Designing a minibinder against a Bacillales NUDIX hydrolase

The surface that the binder covers on this Bacillales NUDIX hydrolase spans several strands, their surrounding loops and a glutamate-rich stretch of helix. Small hydrophobic side chains and a phenylalanine lie among many charged groups. The binder has 71 residues and meets this surface mainly through its third helix.

Target sequence: MERVDVVYALIYDDTNGKILMVGNKRENGSEWSLPGGARESGETLEQAVIRETFEETGLTVKIENLFAINEKFFPRAHAVIFTFVARIVGGEISIQDQNEITNISWINIKEAEKIMFYFPNGVQNLLKKGLVAPYYFQTK

Starting binder: MKEIDELFEQFDKLKSKEEKMALLAKIARVVDEEFAALGLNSDDEEDRIYLLRRRAYIRRIKRNIKILENQ

Co-folded model of the target and the binder:
């Protein structure tokens, strides 16, 4: 069974109630998700999510905290998925690879929540309650 | 997913940088095609995780080759 670490960046525009999402290219349309992807060997989780966000959106982000961890066993894989709250600190929205990403859009949080059905208490409730955890890379 | 694994076995046997890069580009296209073939409802969730990992691996190899070229 192969362990796969996946990272996502939750970039929330509180003023307008929107979350930044990417449209992943599919045969029958776009599959919307948070910016993110698999962690590469040798990366910290923070490095992976910053890299993936830039590669998919052109935006440079800073990680503020861990939003959620979800975990799932598949027949041949053990997926652990780390979602981080992130803030834009630079760059401009740009699709870097049209073979992967068809669109980048700010999605209303209620619509984004339907897409992110795997959060059991809903994304809005978690953001409003401030139920977040610190993230840090341990150097000592 | 068996096709991608077999292509990577071929990749590991190549010695020419030019042949390696050409095959890697083919593998990337196959990964993109398999992603595109996934449905919007997630009966293929394990396949999505597998393809994410393979995409990350391809990108890492490309960066490693670029680093060696700049030495």
């Amino acid at each position: 069974m192969e362990r796969v670490d996946v990272v996502y960046a939750l970039i929330y525009d509180d003023t307008n109630g929107k979350i930044l999402m990417v449209g992943n290219k599919r045969e029958n349309g776009s599959e919307w998700s948070l910016p993110g992807g698999a962690r590469e060997s040798g990366e910290t989780l923070e490095q992976a999510v910053i890299r993936e966000t830039f590669e998919e959106t052109g935006l440079t982000v800073k990680i503020e905290n861990l939003f959620a961890i979800n975990e799932k066993f598949f027949p041949r894989a053990h997926a652990v998925i780390f979602t981080f709250v992130a803030r834009i600190v630079g760059g401009e929205i740009s699709i870097q690879d049209q073979n992967e990403i068809t669109n980048i859009s700010w999605i209303n949080i209620k619509e984004a929540e339907k897409i992110m059905f795997y959060f059991p208490n809903g994304v809005q409730n978690l953001l409003k309650k401030g139920l977040v955890a610190p993230y840090y890379f341990q150097t000592k | 997913m068996k096709e991608i694994d077999e292509l990577f076995e071929q990749f590991d046997k190549l010695k020419s940088k030019e042949e390696k890069m050409a095959l890697l580009a083919k593998i990337a296209r196959v990964v993109d095609e398999e992603f595109a073939a996934l449905g919007l409802n997630s009966d293929d969730e394990e396949d999505r995780i597998y393809l994410l990992r393979r995409r990350a691996y391809i990108r890492r190899i490309k960066r490693n080759i670029k680093i060696l070229e700049n030495q």

All structures here are modelled, and every verdict on binding is computed from them rather than measured. Substitutions are always in the binder, and each variant is compared with the parent sequence, meaning the best design so far.

1. Ala56Met, in helix 3, probably makes a far worse binder. Alanine rests against target Ala38 and Glu40, whereas the methionine variant cannot be placed reliably on the target. The longer side chain may not fit the starting arrangement, though there are no dependable new contacts to confirm this.

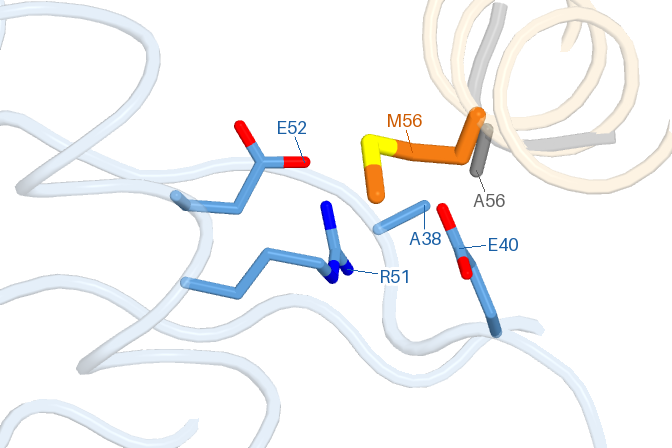
Ala56Met laid onto the earlier pose, with the old side chain in gray, the new one in orange, and target Ala38, Glu40, Arg51 and Glu52 in blue. The close-ups each come from a single predicted structure, whose polar contacts are dashed; the text follows the consensus of the predictions, so the two can differ.

2. If Ser16Asp is tested, it should come out about level with the parent sequence. Neither residue at this loop position keeps in contact with the target, so the added charge has no evident partner. The starting design stays.

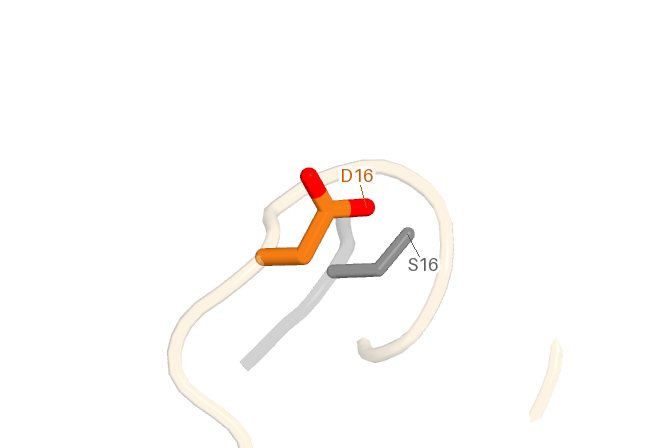
Ser16Asp, with no target residue near enough to draw.

3. If Tyr50Trp and Ala56Met are made together in helix 3, binding is likely to be far poorer. Tyr50 has no lasting target contact to lose, and the variant finds no trustworthy docking. Methionine alone has the same effect, so we learn little about tryptophan.

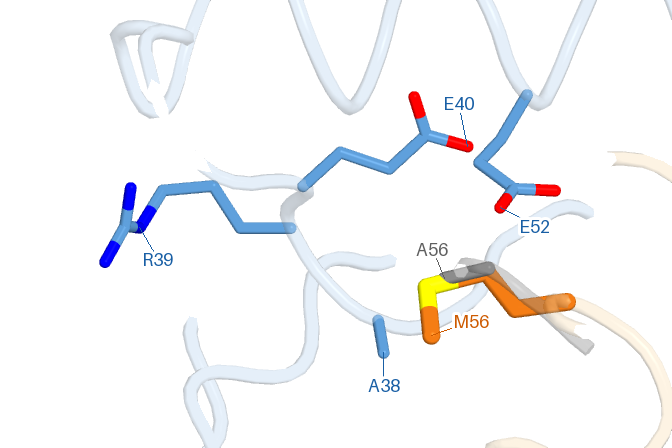
Ala56Met beside target Ala38, Arg39, Glu40 and Glu52.

4. With Ala36Tyr in helix 2, the binder is predicted to bind far more readily. Alanine lies against target Arg26 and shares a backbone hydrogen bond with target Glu27, yet tyrosine makes no sustained contact. Instead, the whole binder shifts. Its Glu46 gains a hydrogen bond to the backbone of target Ala77, while its Tyr50 meets that alanine and bonds to the backbone of target Arg76. Binder Asp32 leaves the like charge of target Glu100, and binder Leu40 leaves target Arg26 and Glu31. The benefit therefore appears indirect, and this variant becomes the parent sequence.

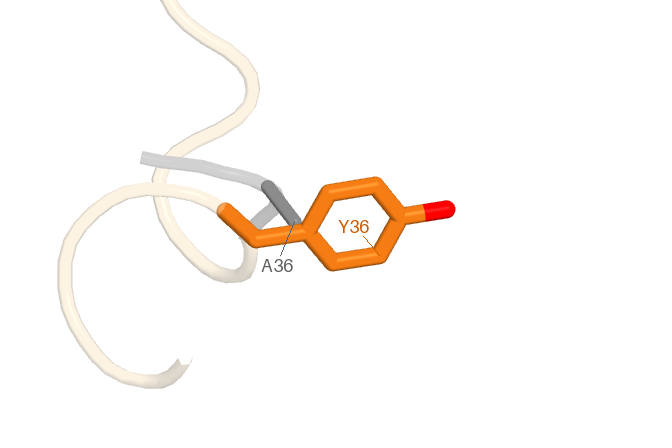
Ala36Tyr with the old binder laid onto the new pose and no target residue near enough to draw.

5. Judged against the parent sequence, Ala56Val with Arg63Asn confers greatly diminished predicted binding. Valine touches target Glu40 as well as Ala38. Further along helix 3, Arg63 forms salt bridges with target Glu40 and Glu55, whereas the shorter, neutral asparagine only grazes Glu55. Losing those bridges is a plausible cost, but valine, whose branched shape is less suited to helices, may share the blame.

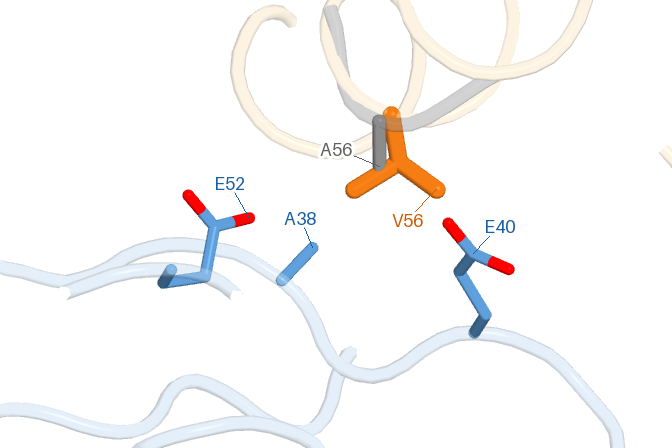
Ala56Val beside target Ala38, Glu40 and Glu52.

6. The binder with Tyr50Trp and Arg63Gln should bind less avidly than the parent sequence in the model. Tryptophan trades tyrosine's hydrogen bond for broader contact with target Glu2, Val4, Arg76 and Ala77. Glutamine gives up the salt bridges to target Glu40 and Glu55 and finds no replacement. That loss may outweigh anything the larger ring offers.

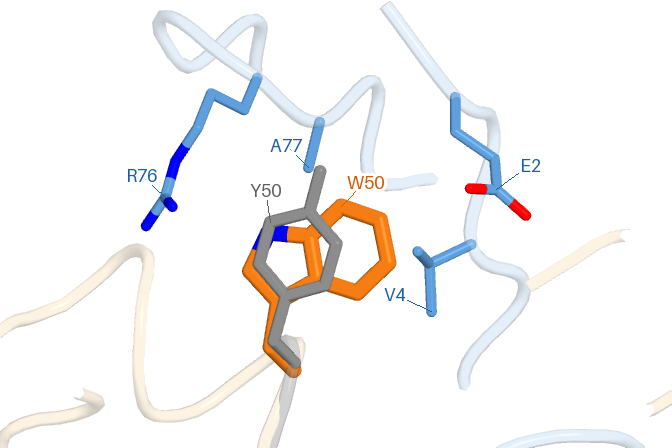
Tyr50Trp beside target Glu2, Val4, Arg76 and Ala77.

7. Arg60Tyr, in helix 3, probably makes a worse binder. Arginine lies along target Glu40, pairs with its charge and donates a hydrogen bond to target Ser41. Tyrosine preserves only the packing, which suggests that bulk cannot replace the polar interactions.

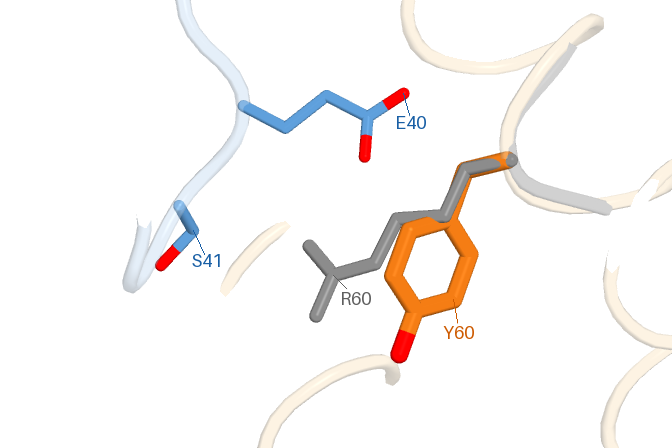
Arg60Tyr beside target Glu40 and Ser41.

8. If Arg48Phe and Arg59His are tested together, the variant is expected to fall far behind the parent sequence. Both helix 3 arginines form salt bridges, Arg48 with target Glu31 and Arg59 with target Glu52, Glu56 and Asp97. No reliable complex emerges without them. Phenylalanine is uncharged and histidine is short and mostly neutral, so neither seems suited to these acids, although their effects cannot be separated.

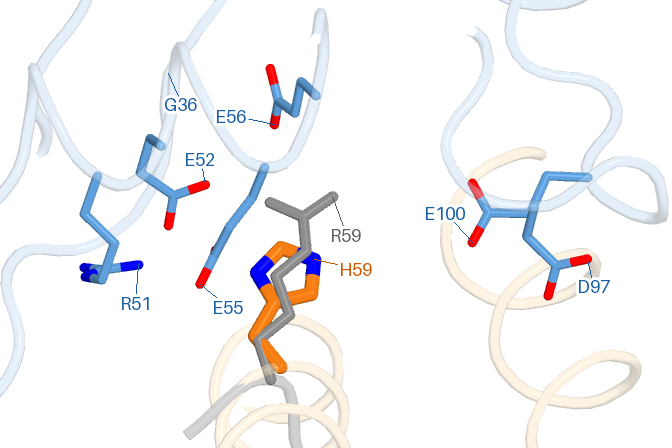
Arg59His with nearby target residues, including Glu52, Glu55, Glu56, Asp97 and Glu100.

9. If Leu38Tyr and Arg63Pro are made, binding is likely to be much poorer. Leu38, in helix 2, only brushes target Arg76, while Arg63 bridges to target Glu40 and Glu55. The variant's placement is uncertain. Proline both removes the charge and tends to disrupt helices, making it the likelier culprit.

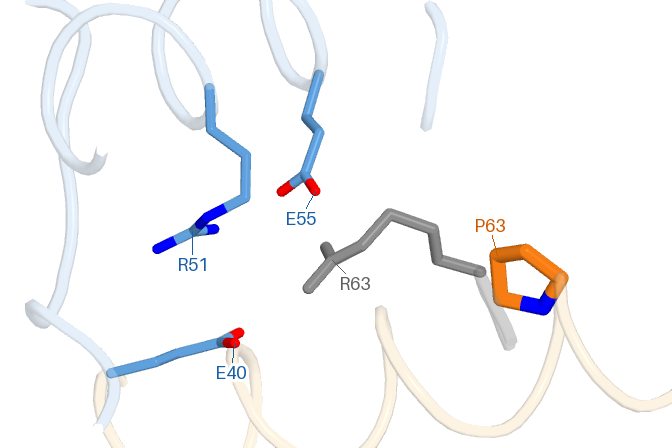
Arg63Pro beside target Glu40, Arg51 and Glu55.

10. With Met1Arg at its N-terminus, the binder is predicted to bind far less readily. Methionine touches target Glu2, and the arginine variant cannot be docked with confidence. The contacts do not explain so large a loss, since arginine could in principle pair with that glutamate.

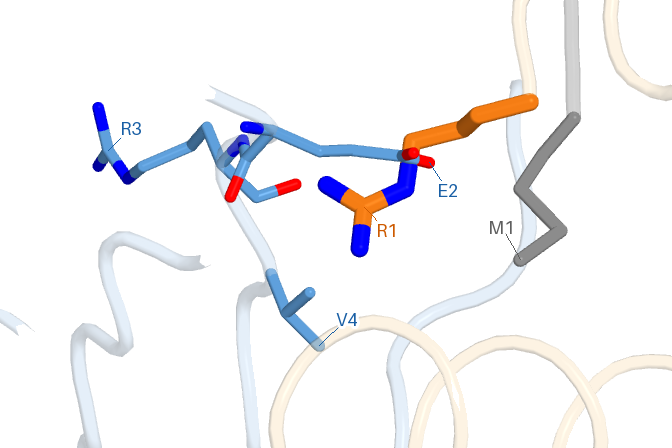
Met1Arg laid onto the earlier pose, beside target Glu2, Arg3 and Val4.

11. Relative to the parent sequence, Ala56Glu confers sharply diminished predicted binding. Glutamate keeps alanine's contact with target Ala38 and gains a salt bridge to target Arg51, but it also sits close to target Glu40, Glu52 and Glu55. Repulsion from this acidic cluster probably overwhelms the favorable pairing.

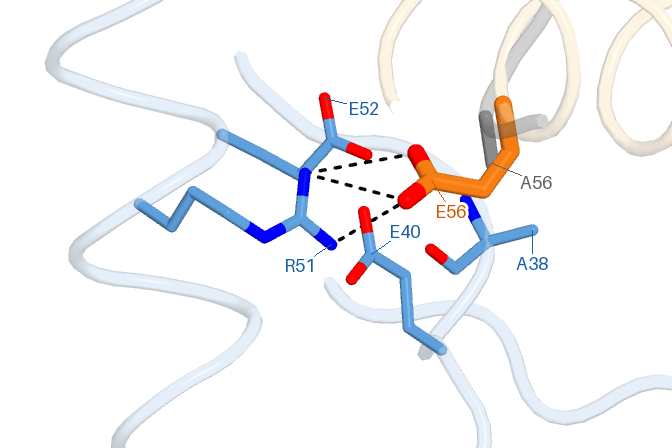
Ala56Glu beside target Ala38, Glu40, Arg51 and Glu52.

12. The binder with Glu46Lys, early in helix 3, is expected to bind about as avidly as the parent sequence. Glutamate touches target Phe74, forms a salt bridge with target Arg76 and bonds to the target backbone at Arg76 and Ala77. Lysine merely skims target Phe74 and Pro75. The contacts do not explain why this costs so little, and Glu46 is retained.

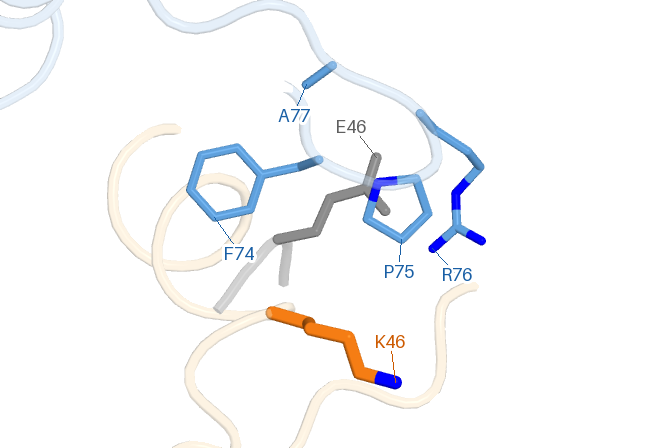
Glu46Lys beside target Phe74, Pro75, Arg76 and Ala77.

13. Arg60Ala probably gives a worse binder. Alanine scarcely reaches target Glu40, and both the salt bridge to it and the hydrogen bond to target Ser41 disappear. A large and a small neutral replacement now point the same way, suggesting that arginine's charge matters here.

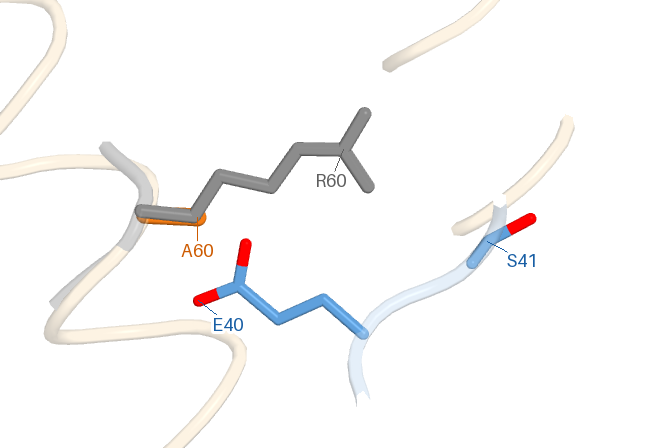
Arg60Ala beside target Glu40 and Ser41.

14. If Ser42Asp and Ala56Met are tested together, they should come out ahead of the parent sequence. In the loop before helix 3, serine hardly meets target Arg26 and Glu27. Aspartate settles against both and bonds to the backbone of Glu27, despite their like charges. Methionine extends alanine's contact with target Ala38 to Glu40. Its earlier failures came without Tyr36 or Asp42, so the shifted pose or the new loop contact may accommodate it. Both substitutions are carried forward.

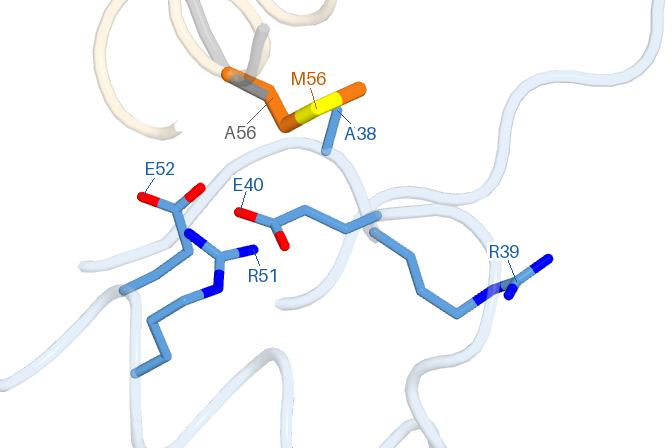
Ala56Met beside target Ala38, Arg39, Glu40, Arg51 and Glu52.

15. If Tyr50Phe and Arg63Leu are made, binding is likely to be poorer. Phenylalanine still rests on target Arg76 and Ala77 but lacks the hydroxyl for the backbone hydrogen bond. Leucine loses the bridges to target Glu40 and Glu55, although binder Arg59 picks up the latter. Either substitution could account for the decline.

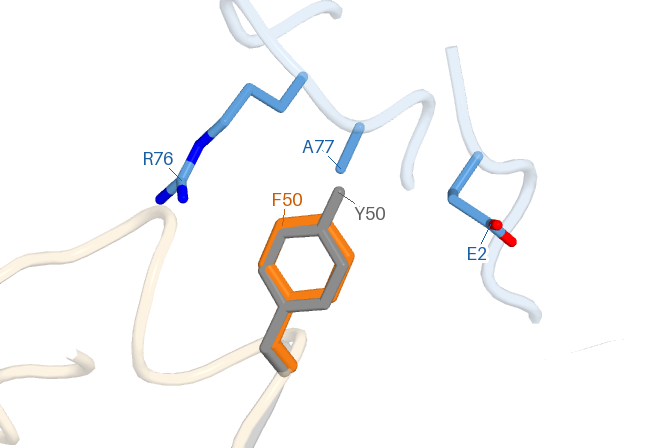
Tyr50Phe beside target Glu2, Arg76 and Ala77.

16. With Arg48Gln and Met56Ala, the binder is predicted to bind much as before. Glutamine replaces the salt bridge to target Glu31 with a hydrogen bond and avoids the like charge of target Arg26. Alanine keeps target Ala38 but no longer reaches Glu40. The effects may be small or may cancel, and the parent sequence is unchanged.

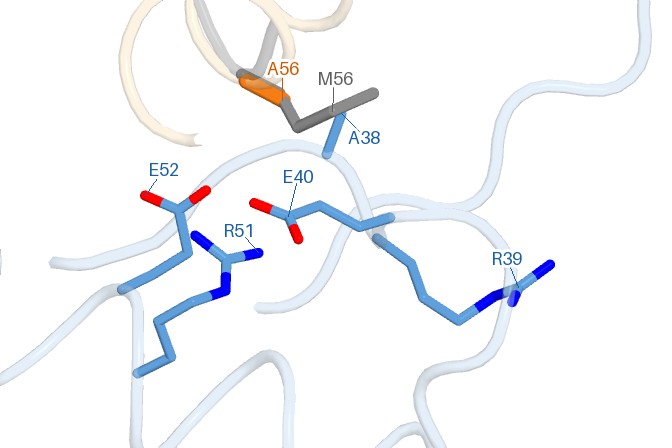
Met56Ala beside target Ala38, Arg39, Glu40, Arg51 and Glu52.

17. Judged against the parent sequence, Asp43Glu with Tyr50Trp confers improved predicted binding. Loop residue Asp43 has no regular partner, while the longer glutamate forms a hydrogen bond with target Asn28. Tryptophan loses tyrosine's hydrogen bond but spreads from target Arg76 and Ala77 onto Glu2 and Val4. Binder Arg53 leaves target Val4 and bonds to the backbone of target Arg3. Unlike variant 6, this one keeps Arg63. Both substitutions are carried forward, with neither credited alone.

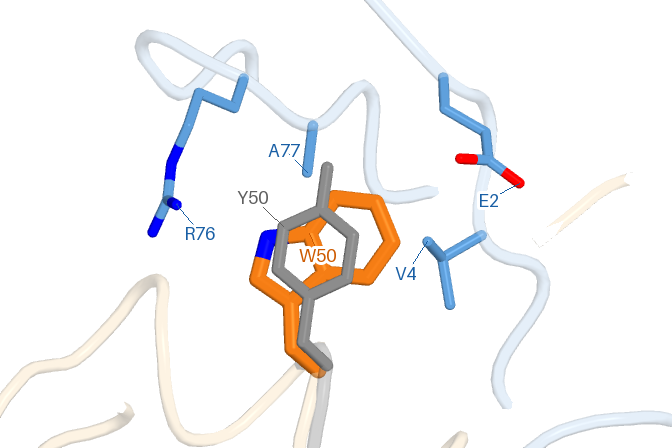
Tyr50Trp beside target Glu2, Val4, Arg76 and Ala77.

18. The binder with Trp50Tyr and Met56Thr is expected to bind less avidly than the parent sequence. Tyrosine recovers its bond to the backbone of target Arg76 but uncovers target Glu2 and Val4. Threonine loses methionine's contact with target Arg39 while forming hydrogen bonds to target Glu52 and the backbone of target Ala38. The added bonds apparently do not repay the lost packing, so Trp50 and Met56 stay.

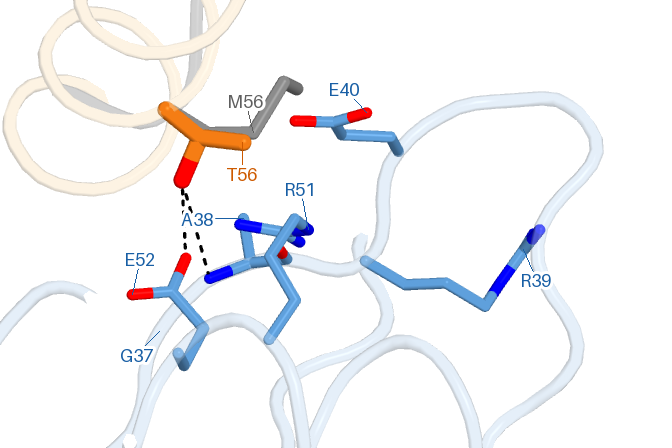
Met56Thr beside target Gly37, Ala38, Arg39, Glu40, Arg51 and Glu52.

The best design overall is variant 17, which carries Ala36Tyr, Ser42Asp, Asp43Glu, Tyr50Trp and Ala56Met. Its interface is modelled with confidence, and it is predicted to bind far better than the starting design.

Final binder: MKEIDELFEQFDKLKSKEEKMALLAKIARVVDEEFYALGLNDEDEEDRIWLLRRRMYIRRIKRNIKILENQ

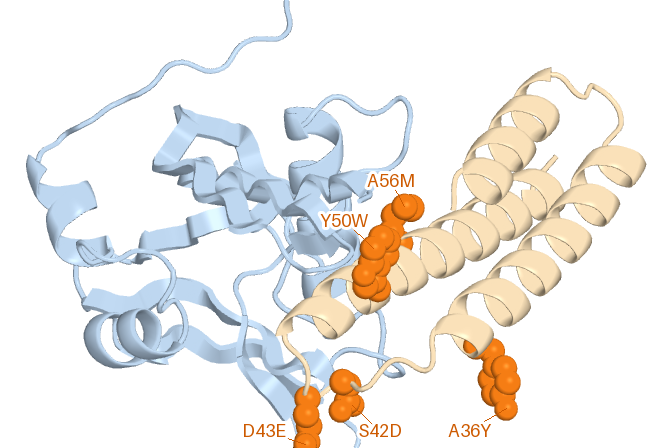
The final complex, with the target in pale blue, the binder in pale orange and side chains that differ from the start as orange spheres.

For this target, the predictions favor a helix that presents long, positive side chains to the acidic surface. Binder Arg60 pairs with target Glu40, Arg63 with target Glu40 and Glu55, and Arg59 with target Glu52, Glu56 and Asp97. Every variant that removes one fares worse, though only Arg60 is tested alone. Position 48 appears to accept arginine or glutamine opposite target Glu31, and position 46 tolerates a charge reversal.

They also favor broad hydrophobic contact, with binder Ile49 over target Val4, Phe74 and Ala79, and a large aromatic ring at position 50. In the binder's loop, Asp42 and Glu43 supply hydrogen bonds to target Glu27 and Asn28, although these residues, like Trp50, win only in paired substitutions. Tyr36 gives the clearest single gain, apparently by changing how the binder sits.

Position 56 depends on context: alanine is accommodated, while methionine succeeds only alongside Tyr36 and Asp42. The predictions argue against an acid at position 56, against arginine in place of Met1, and against trading the arginines at 59, 60 and 63 for neutral side chains.